The target here is ribosomal RNA large subunit methyltransferase H, a bacterial enzyme that adds a methyl group to the ribosome's RNA.

Target sequence: MLKITILAVGKLKKEYYKKAFDEYLKMIAPYASVKIEELAPEPFYDNSDKEKIKEKESLKIIKYLDKFPQTKVIVLDEGGKEFQSKMFSQFLFKNETEHIIFVIGGTLGFGREIFNYKNAIRISLSQMTFPHEMVRVILVEQIYRTIAINKNKSYHY

The starting design is a minibinder, a small helical protein of 77 residues.

Starting sequence: MSKLEEIREFLRSFVDFSSIFENVARIIRKFAKVLNDGEDPKKDMEEIYKSKAKSLDEEEREFASEIYEVFMKALSS

Predicted starting complex, target first:
Amino acid sequence: MLKITILAVGKLKKEYYKKAFDEYLKMIAPYASVKIEELAPEPFYDNSDKEKIKEKESLKIIKYLDKFPQTKVIVLDEGGKEFQSKMFSQFLFKNETEHIIFVIGGTLGFGREIFNYKNAIRISLSQMTFPHEMVRVILVEQIYRTIAINKNKSYHY
Amino acid sequence: MSKLEEIREFLRSFVDFSSIFENVARIIRKFAKVLNDGEDPKKDMEEIYKSKAKSLDEEEREFASEIYEVFMKALSS
């Protein structure tokens, strides 16, 4: 069974995002084992050095990823390669994929350390700008959509 | 993929995404319809939102507002 890890900085705070997210996890569960790893965000204030905060958060992410050196890593970043629905099908169902880690950064985004991480593929879900917590929900919706297409070819309707 | 086509794709996804709140999903379906059929999709979506958001409860309105702002920003650029 495919294993999916969603590695995210911070928690969902809005109840409607929690509800939507949990519903998609239930829908994915028959087809893939999904693990949610939430890393504590670095605290910051108006006068905080934002680049140092991003660096610290990215290093926490890398510390987690280093435990899985053979695992495919997809970093969700606005500056990444534009997403197409076929790309998720290739990520999830191409030969020998046993485990995939999707990475969602904190509200400030990523430090540059993550962009040079070995085996990481940077993708952008859309050219549109999403509220930070919405990104996590869009991700699981896209994962479910990709699974449904692969299973029955009729989800697009 | 053109930007308008990307917006259409995400509107379809957001109908499903918002389905935990039937009243929000109904609004997002109307957005999708005017994007396909309307002469001025941005204006049409603004009119739909203004007329329908008042009937939503607070949680539904916050959720709908976040979705609405995503698409309004996308249509403005």

None of what follows has been tested at the bench: the structures and the effects of each mutation are all model predictions.

In the model, the binder lays two of its helices, the first and the fourth, against the target. Three regions of the target meet them. One is a helical stretch with Tyr16, Tyr17, Lys19, Ala20 and Tyr24. The second is a loop running from Leu125 to Pro131, and the third is the helix after it, with Met134, Val137, Ile138, Glu141 and Arg145.

The binder's first helix places Phe10, Phe14 and Phe17 over the loop and the later helix, while Glu6 hydrogen-bonds to Ser126 and to the backbone of Gln127. Its fourth helix covers the tyrosines with Glu59, Glu62, Phe63 and Glu66, and reaches the loop with Val70, Phe71, Lys73 and Ala74. Each step below changes one or two residues of the working design, and a change is kept only if the prediction improves.

What happens to binding when the fourth helix takes Phe63Met + Phe71Tyr? It is predicted to suffer. Phe63 packs on the target's Tyr16 and Tyr17, but Met63 keeps only Tyr16. Phe71 packs on Met128 in the loop, and Tyr71 hardly reaches it. A likely reason is the loss of nonpolar contact at both places, though the step can't say which mutation matters more. The working design stays as it is.

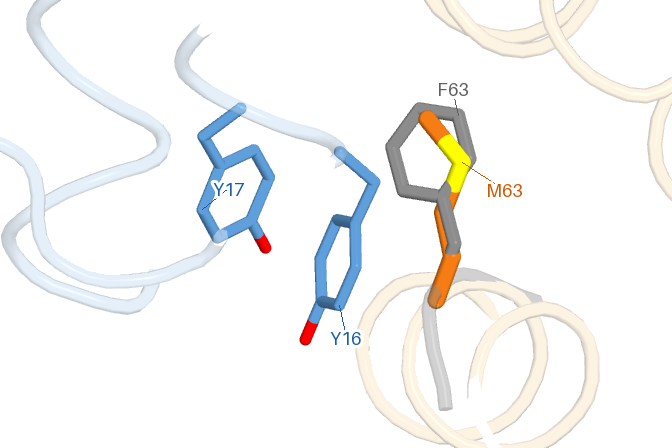
Close-up of Phe63Met, with the old side chain in gray, the new one in orange, and the target's Tyr16 and Tyr17 in blue. Dashes in these pictures mark polar contacts in a single prediction; the text follows the consensus of the predictions, so the two can differ.

Stronger binder, weaker binder or no change: where does Glu59Gln belong? No change, by the prediction. Glu59, on the fourth helix, hydrogen-bonds to the backbone of the target's Tyr16 and forms a salt bridge with Lys19. Gln59 is about the same size but uncharged, and it only grazes Glu15 and Tyr16. Losing the salt bridge seems to cost little, perhaps because it sits among charged side chains that water can also satisfy. The mutation is not carried forward.

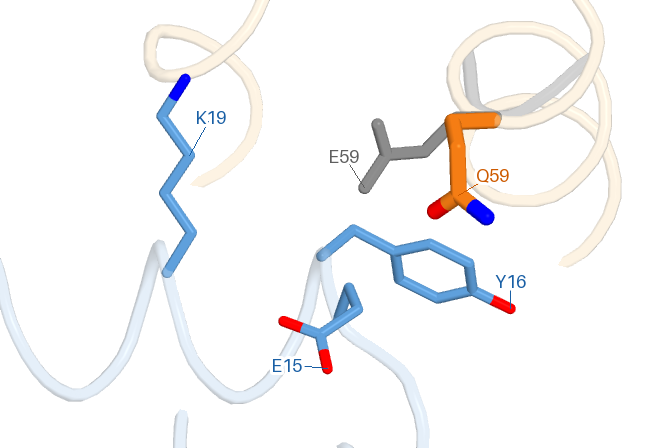
Close-up of Glu59Gln beside the target's Glu15, Tyr16 and Lys19.

Does Phe17Tyr make the binder less effective against the target? Yes, it is predicted to be less effective. Phe17 sits on the first helix and packs on Met134 and Val137, while its backbone hydrogen-bonds to Tyr24. Tyr17 gives up those contacts and packs on Tyr24, Glu141 and Tyr144 instead. The added hydroxyl is polar, which probably suits a greasy spot poorly. Phe17 stays.

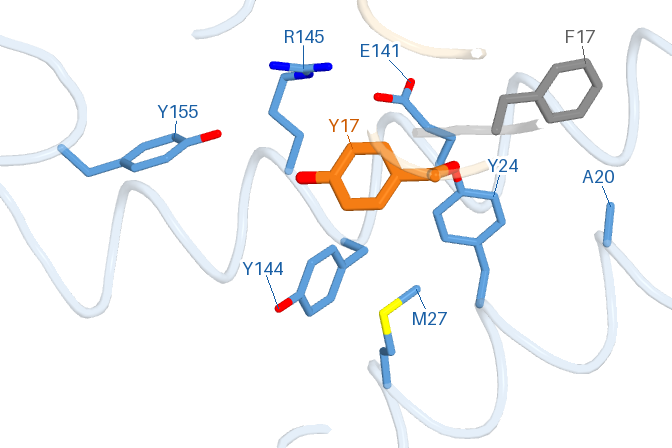
Close-up of Phe17Tyr near the target's Tyr24, Glu141 and Tyr144.

True or false: Glu6Ala would cost the binder some of its binding. False; binding is predicted to hold. Glu6, near the start of the first helix, hydrogen-bonds to Ser126 and to the backbone of Gln127. Ala6 is too short for either and only brushes the loop. Several phenylalanines shift their contacts nearby, with Phe10 now touching Leu125, and this may offset the loss. With no gain, Glu6 remains.

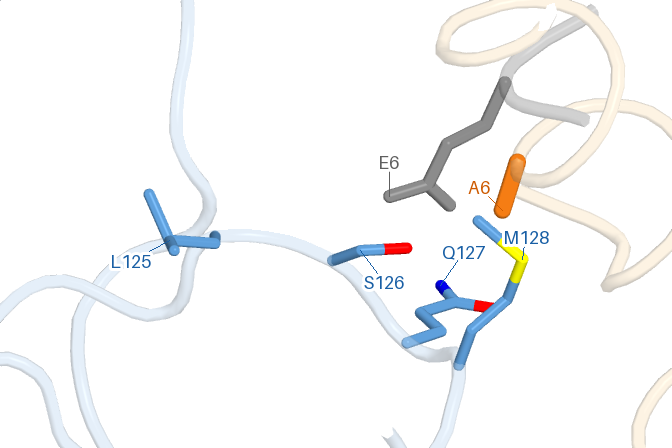
Close-up of Glu6Ala beside the target's Ser126, Gln127 and Met128.

How does Phe63Ile alone fare against the working design? Much worse, the model predicts. Ile63 still packs on Tyr16 and Tyr17, so the direct contacts explain little of so large a drop. Around it, Glu66 loses its packing on Tyr16, and Val70 loses Pro131. The plain difference is that isoleucine is smaller and has no aromatic ring to set against the two tyrosines, which may be what this spot needs. Phe63 is kept.

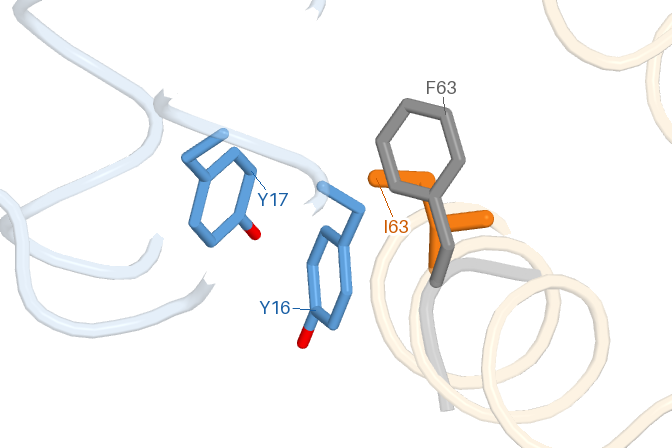
Close-up of Phe63Ile against the target's Tyr16 and Tyr17.

What is the effect on binding of Glu6Asp, which keeps the charge but shortens the side chain? Binding is predicted to be unaltered. Asp6 makes the same hydrogen bonds as Glu6, to Ser126 and to the backbone of Gln127, and still packs on Ser126. That fits a mutation that preserves the chemistry. The working design keeps Glu6.

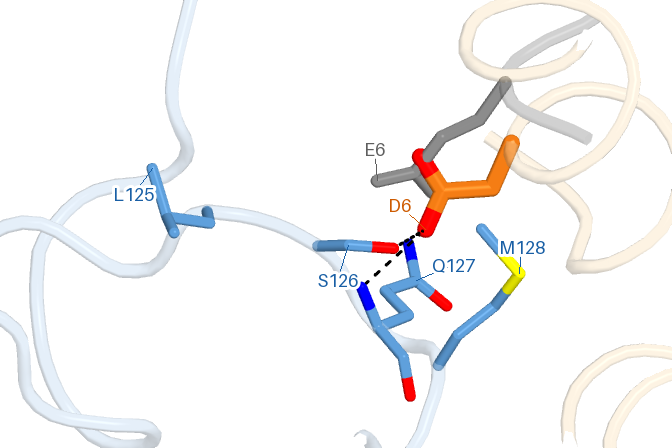
Close-up of Glu6Asp beside the target's Ser126 and Gln127.

Would Glu6Tyr give a stronger binder, a weaker one or no change? No change is predicted. Tyr6 swaps a small charged side chain for a large aromatic one. It leaves Ser126, but packs on Gln127 and hydrogen-bonds to it. Elsewhere, Ser13 loses its hydrogen bond to Arg145 and Phe71 its packing on Met128. The new contacts on Gln127 may roughly balance what is lost. Glu6 stays in place.

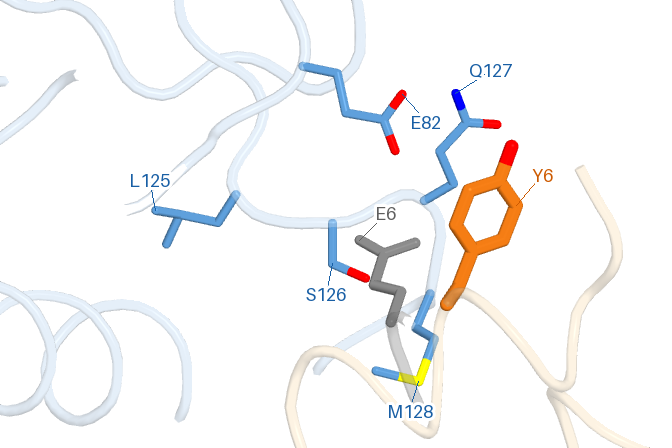
Close-up of Glu6Tyr near the target's Ser126, Gln127 and Met128.

Is the binder less effective with Glu66Gln? Yes, and by a wide margin in the prediction. Glu66, on the fourth helix, hydrogen-bonds to both Tyr16 and Tyr17 and packs on them. Glutamine is nearly the same size but lacks the charge. In the model the binder settles in a different position on the target, where the backbone of residue 66 hydrogen-bonds to Tyr24 and the tyrosine pair is left behind. The negative charge appears to matter here, and Glu66 is retained.

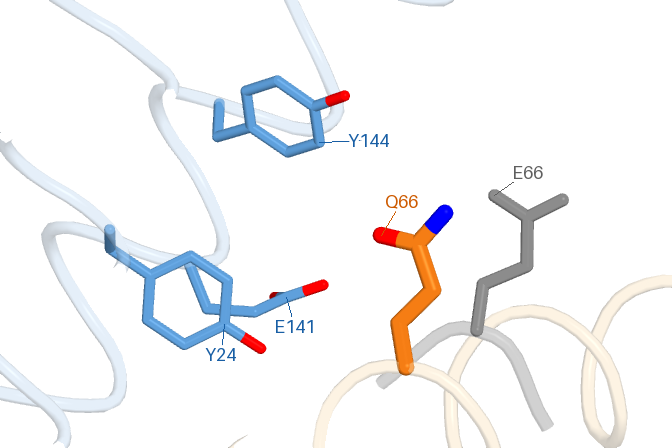
Close-up of Glu66Gln near the target's Tyr24, Glu141 and Tyr144, with the old binder laid onto the new pose.

True or false: Met1Thr + Val70Leu would cost the binder some of its binding. True; a loss is predicted. Residue 1 has no steady contact with the target before or after. Val70, on the fourth helix, packs on Phe130, Pro131 and Met134; the longer Leu70 gives up Pro131 and gains Met128. A bulkier side chain may fit this spot less well, but the two mutations come together, so the blame can't be firmly assigned. Neither is kept.

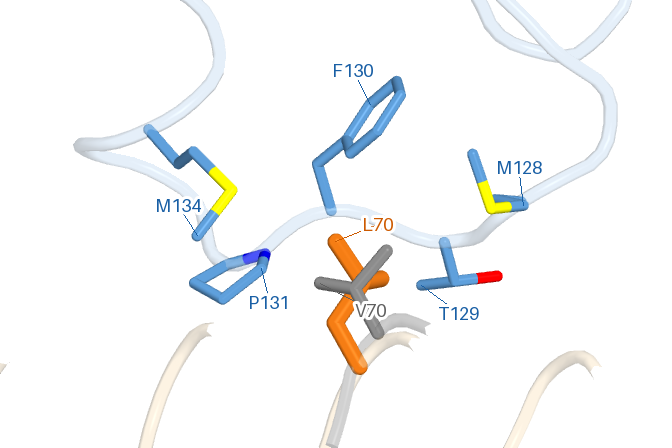
Close-up of Val70Leu beside the target's Met128, Phe130, Pro131 and Met134.

How does the Phe17Ser + Phe63Ile variant compare with the working design? It is predicted to fare far worse. Ser17 is small and polar and touches nothing on the target, where Phe17 packs on Met134 and Val137. Ile63 ends up against Arg145 rather than the tyrosines, because the whole binder sits differently. Phe63Ile alone is already predicted to be very harmful, so this step doesn't show how much Phe17Ser adds. Both phenylalanines stay.

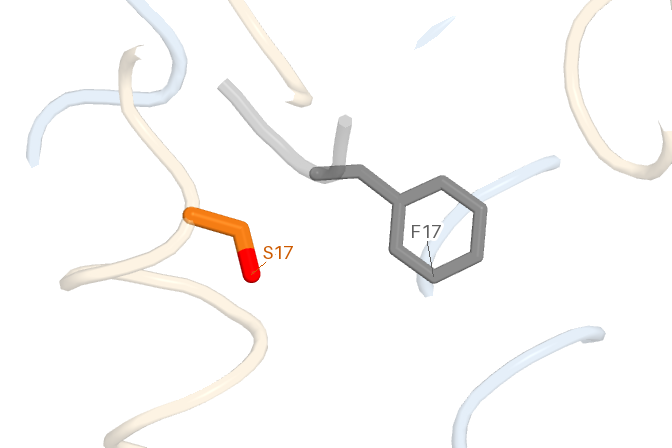
Close-up of Phe17Ser, with the old binder laid onto the new pose and no target residue close enough to be drawn.

What does Phe17Met do to binding? Binding is predicted to improve. Met17 keeps the backbone hydrogen bond to Tyr24 and the packing on Met134 and Val137, and it adds Ile138. A flexible, nonpolar side chain probably suits this greasy patch of the target's helix. Phe14 loses its contact with Ile138 and Phe71 its contact with Met128, but the balance is still favorable. Met17 joins the working design, and later steps build on it.

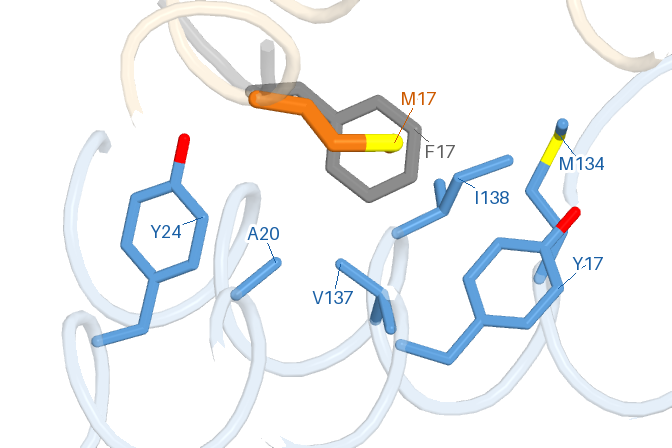
Close-up of Phe17Met among the target's Tyr24, Met134, Val137 and Ile138.

Where would you sort Phe10Met + Glu66Lys: stronger, weaker or no change? Weaker, according to the prediction. Met10, on the first helix, still packs on Met128 and trades Ser126 for Phe130. Lys66 reverses the charge of Glu66, loses the hydrogen bonds to Tyr16 and Tyr17, and hardly touches them. The second change looks the more disruptive, in keeping with the earlier loss from Glu66Gln, but the pair doesn't separate them. The working design keeps Phe10 and Glu66.

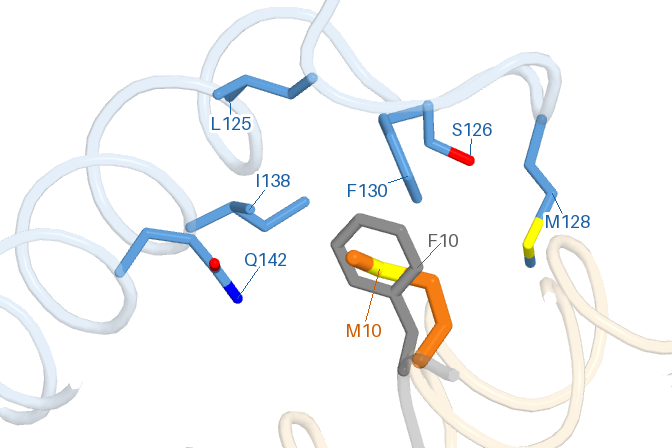
Close-up of Phe10Met near the target's Ser126, Met128 and Phe130.

Do Glu66Met + Ala74Asn leave the binder less effective? Yes, far less effective in the prediction. Met66 can't replace the hydrogen bonds of Glu66 to the tyrosines, and it ends up against Tyr24, Glu141 and Tyr144 as the binder shifts. Ala74, near the end of the fourth helix, packs on Met128; the polar Asn74 lands on Lys19. Losing the charge at 66 is a plausible cause, though Ala74Asn may contribute. Both mutations are dropped.

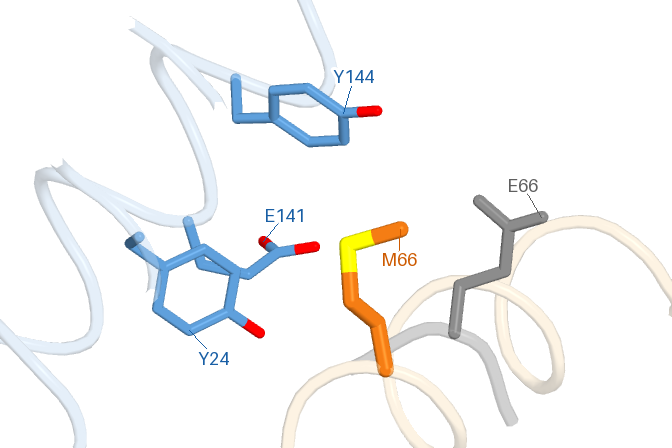
Close-up of Glu66Met near the target's Tyr24, Glu141 and Tyr144, with the old binder laid onto the new pose.

True or false: Ile7Leu + Ala74Leu would lose some binding. True, by the prediction. Both residues, one on each helix, pack on Met128 before and after, so their own contacts don't explain the result. The one recorded loss is Phe14's packing on Met134. Leucine is much larger than alanine, so crowding around Met128 is possible, but the step can't isolate it. Ile7 and Ala74 remain.

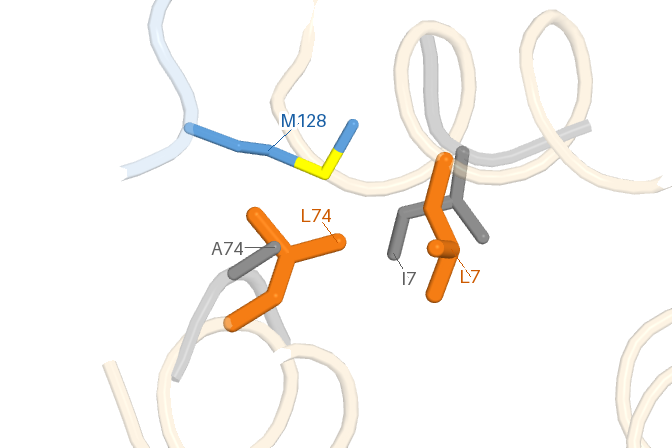
Close-up of Ile7Leu and Ala74Leu around the target's Met128.

And how does Asp16Ser + Phe21Tyr fare? Better than the working design, the model predicts. Asp16, on the first helix, has a salt bridge with Arg145 but also lies close to Glu141, which carries the same charge. Ser16 is neutral and hydrogen-bonds to Tyr24. Phe21, in the loop after that helix, packs on Tyr16, and Tyr21 adds Lys19. Relief from the like charge may help, but the credit belongs to the pair. Ser16 and Tyr21 join Met17 in the working design.

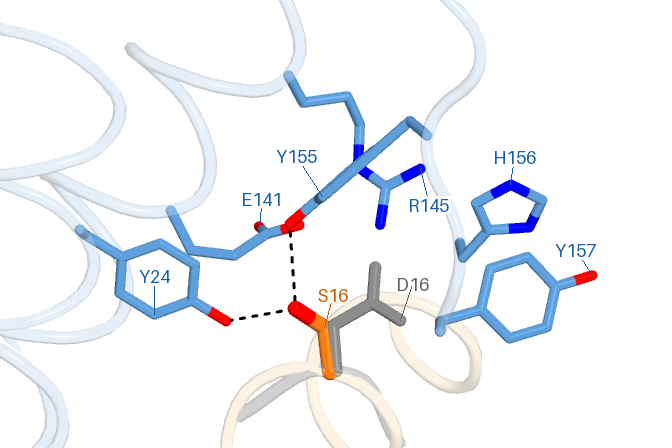
Close-up of Asp16Ser near the target's Tyr24, Glu141 and Arg145.

What is the effect of Glu9Tyr + Val15Ile? Binding is predicted to be unaltered. Glu9, on the first helix, has no steady contact with the target, while Tyr9 packs on Phe83 and Gln142 and hydrogen-bonds to Gln142. Residue 15 touches nothing steadily in either form. Why the new contacts bring no gain isn't clear from the model. Neither mutation is carried forward.

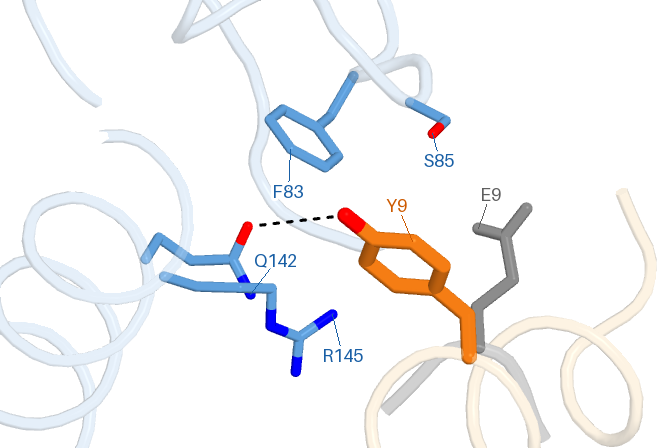
Close-up of Glu9Tyr beside the target's Phe83 and Gln142.

Stronger, weaker or unchanged: what about Glu6Asp + Val15Ile? Unchanged, by the prediction. This time Asp6 loses the hydrogen bonds to Ser126 and Gln127 and keeps only packing on Gln127, with the target's like-charged Glu82 still close. Ile15, like Val15, has no steady contact. The result fits the tolerance already seen at position 6. The working design is unchanged.

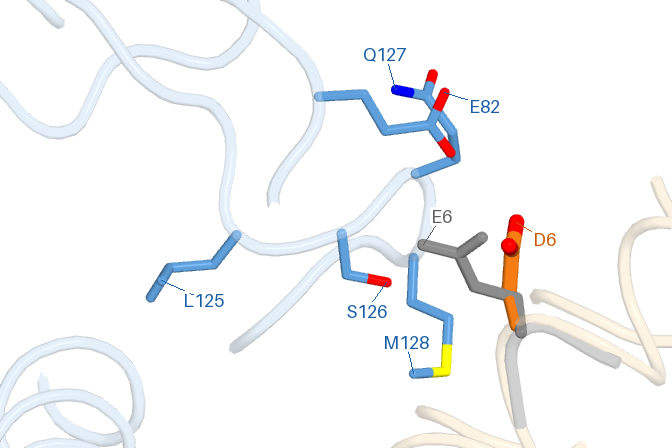
Close-up of Glu6Asp near the target's Glu82, Ser126 and Gln127.

Does Val70Trp make the binder less effective? Yes, the prediction says so. Val70 packs on Met128, Phe130, Pro131 and Met134. Trp70 is far larger, yet it holds only Met128 and Phe130, and Glu6 and Ile7 lose packing on the loop as well. The likeliest reading is that the ring is too bulky for the space. Val70 stays.

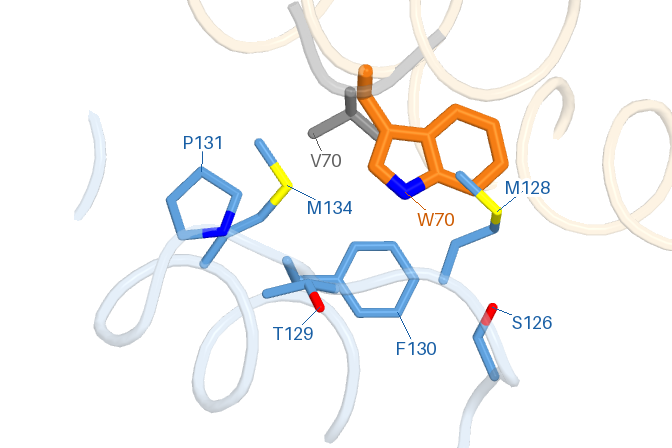
Close-up of Val70Trp among the target's Met128, Phe130, Pro131 and Met134.

True or false: Glu9Tyr, now on its own, would cost the binder some binding. False; binding is predicted to be retained. Tyr9 packs on Phe83, Ser85, Gln142 and Arg145 and hydrogen-bonds to Gln142, all from a position that had no steady contact. As before, the extra contacts bring no predicted gain, and they don't tell us why. Glu9 stays.

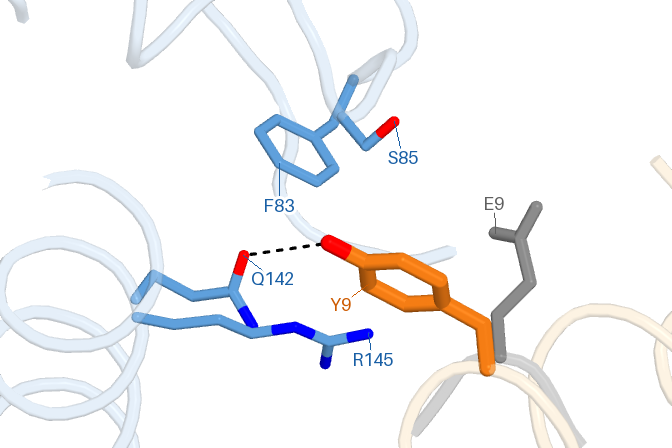
Close-up of Glu9Tyr beside the target's Phe83, Ser85, Gln142 and Arg145.

That was the last step. The best design overall is the working design with Phe17Met, Asp16Ser and Phe21Tyr, and it is predicted to be far better than the start.

Final sequence: MSKLEEIREFLRSFVSMSSIYENVARIIRKFAKVLNDGEDPKKDMEEIYKSKAKSLDEEEREFASEIYEVFMKALSS

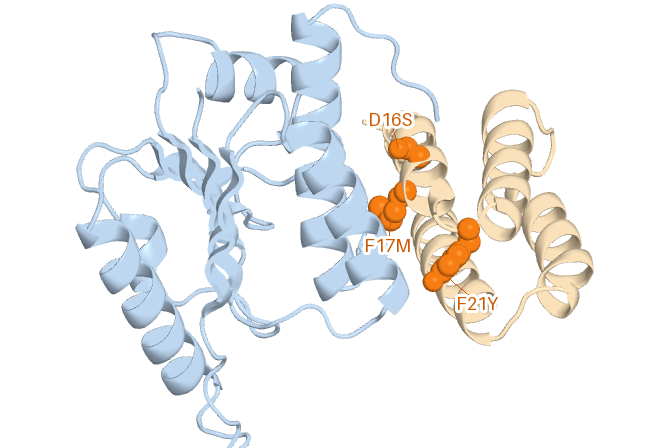
The whole final complex, with the target in pale blue, the binder in pale orange, and the side chains that differ from the start as orange spheres.

So what does this target want from a binder? The predictions favor an aromatic side chain at binder position 63, against the target's Tyr16 and Tyr17. Isoleucine is strongly unfavorable there, and methionine also does worse, though alongside another mutation. Beside it, position 66 seems to need glutamate, which can hydrogen-bond to the tyrosines. Gln66 alone is predicted to be very damaging, and the lysine and methionine versions, each tested with a partner, fare badly too.

Position 17 faces Met134, Val137 and Ile138 and favors a flexible, nonpolar side chain. Methionine beats phenylalanine, while a tyrosine's hydroxyl is unwelcome. At position 70, a compact valine suits the patch around Phe130 and Pro131. Tryptophan is too much, and leucine may be as well. Near Glu141, the predictions favor avoiding another negative charge: neutral Ser16 does well, though only tested with Tyr21.

Other positions are forgiving. Position 6 accepts alanine, aspartate or tyrosine, position 59 accepts glutamine, and position 9 accepts tyrosine, all without a predicted gain. New contacts at the rim are therefore no guarantee of tighter predicted binding. The safer plan is to protect Phe63 and Glu66, keep Met17 on its greasy patch, and avoid bulk at position 70.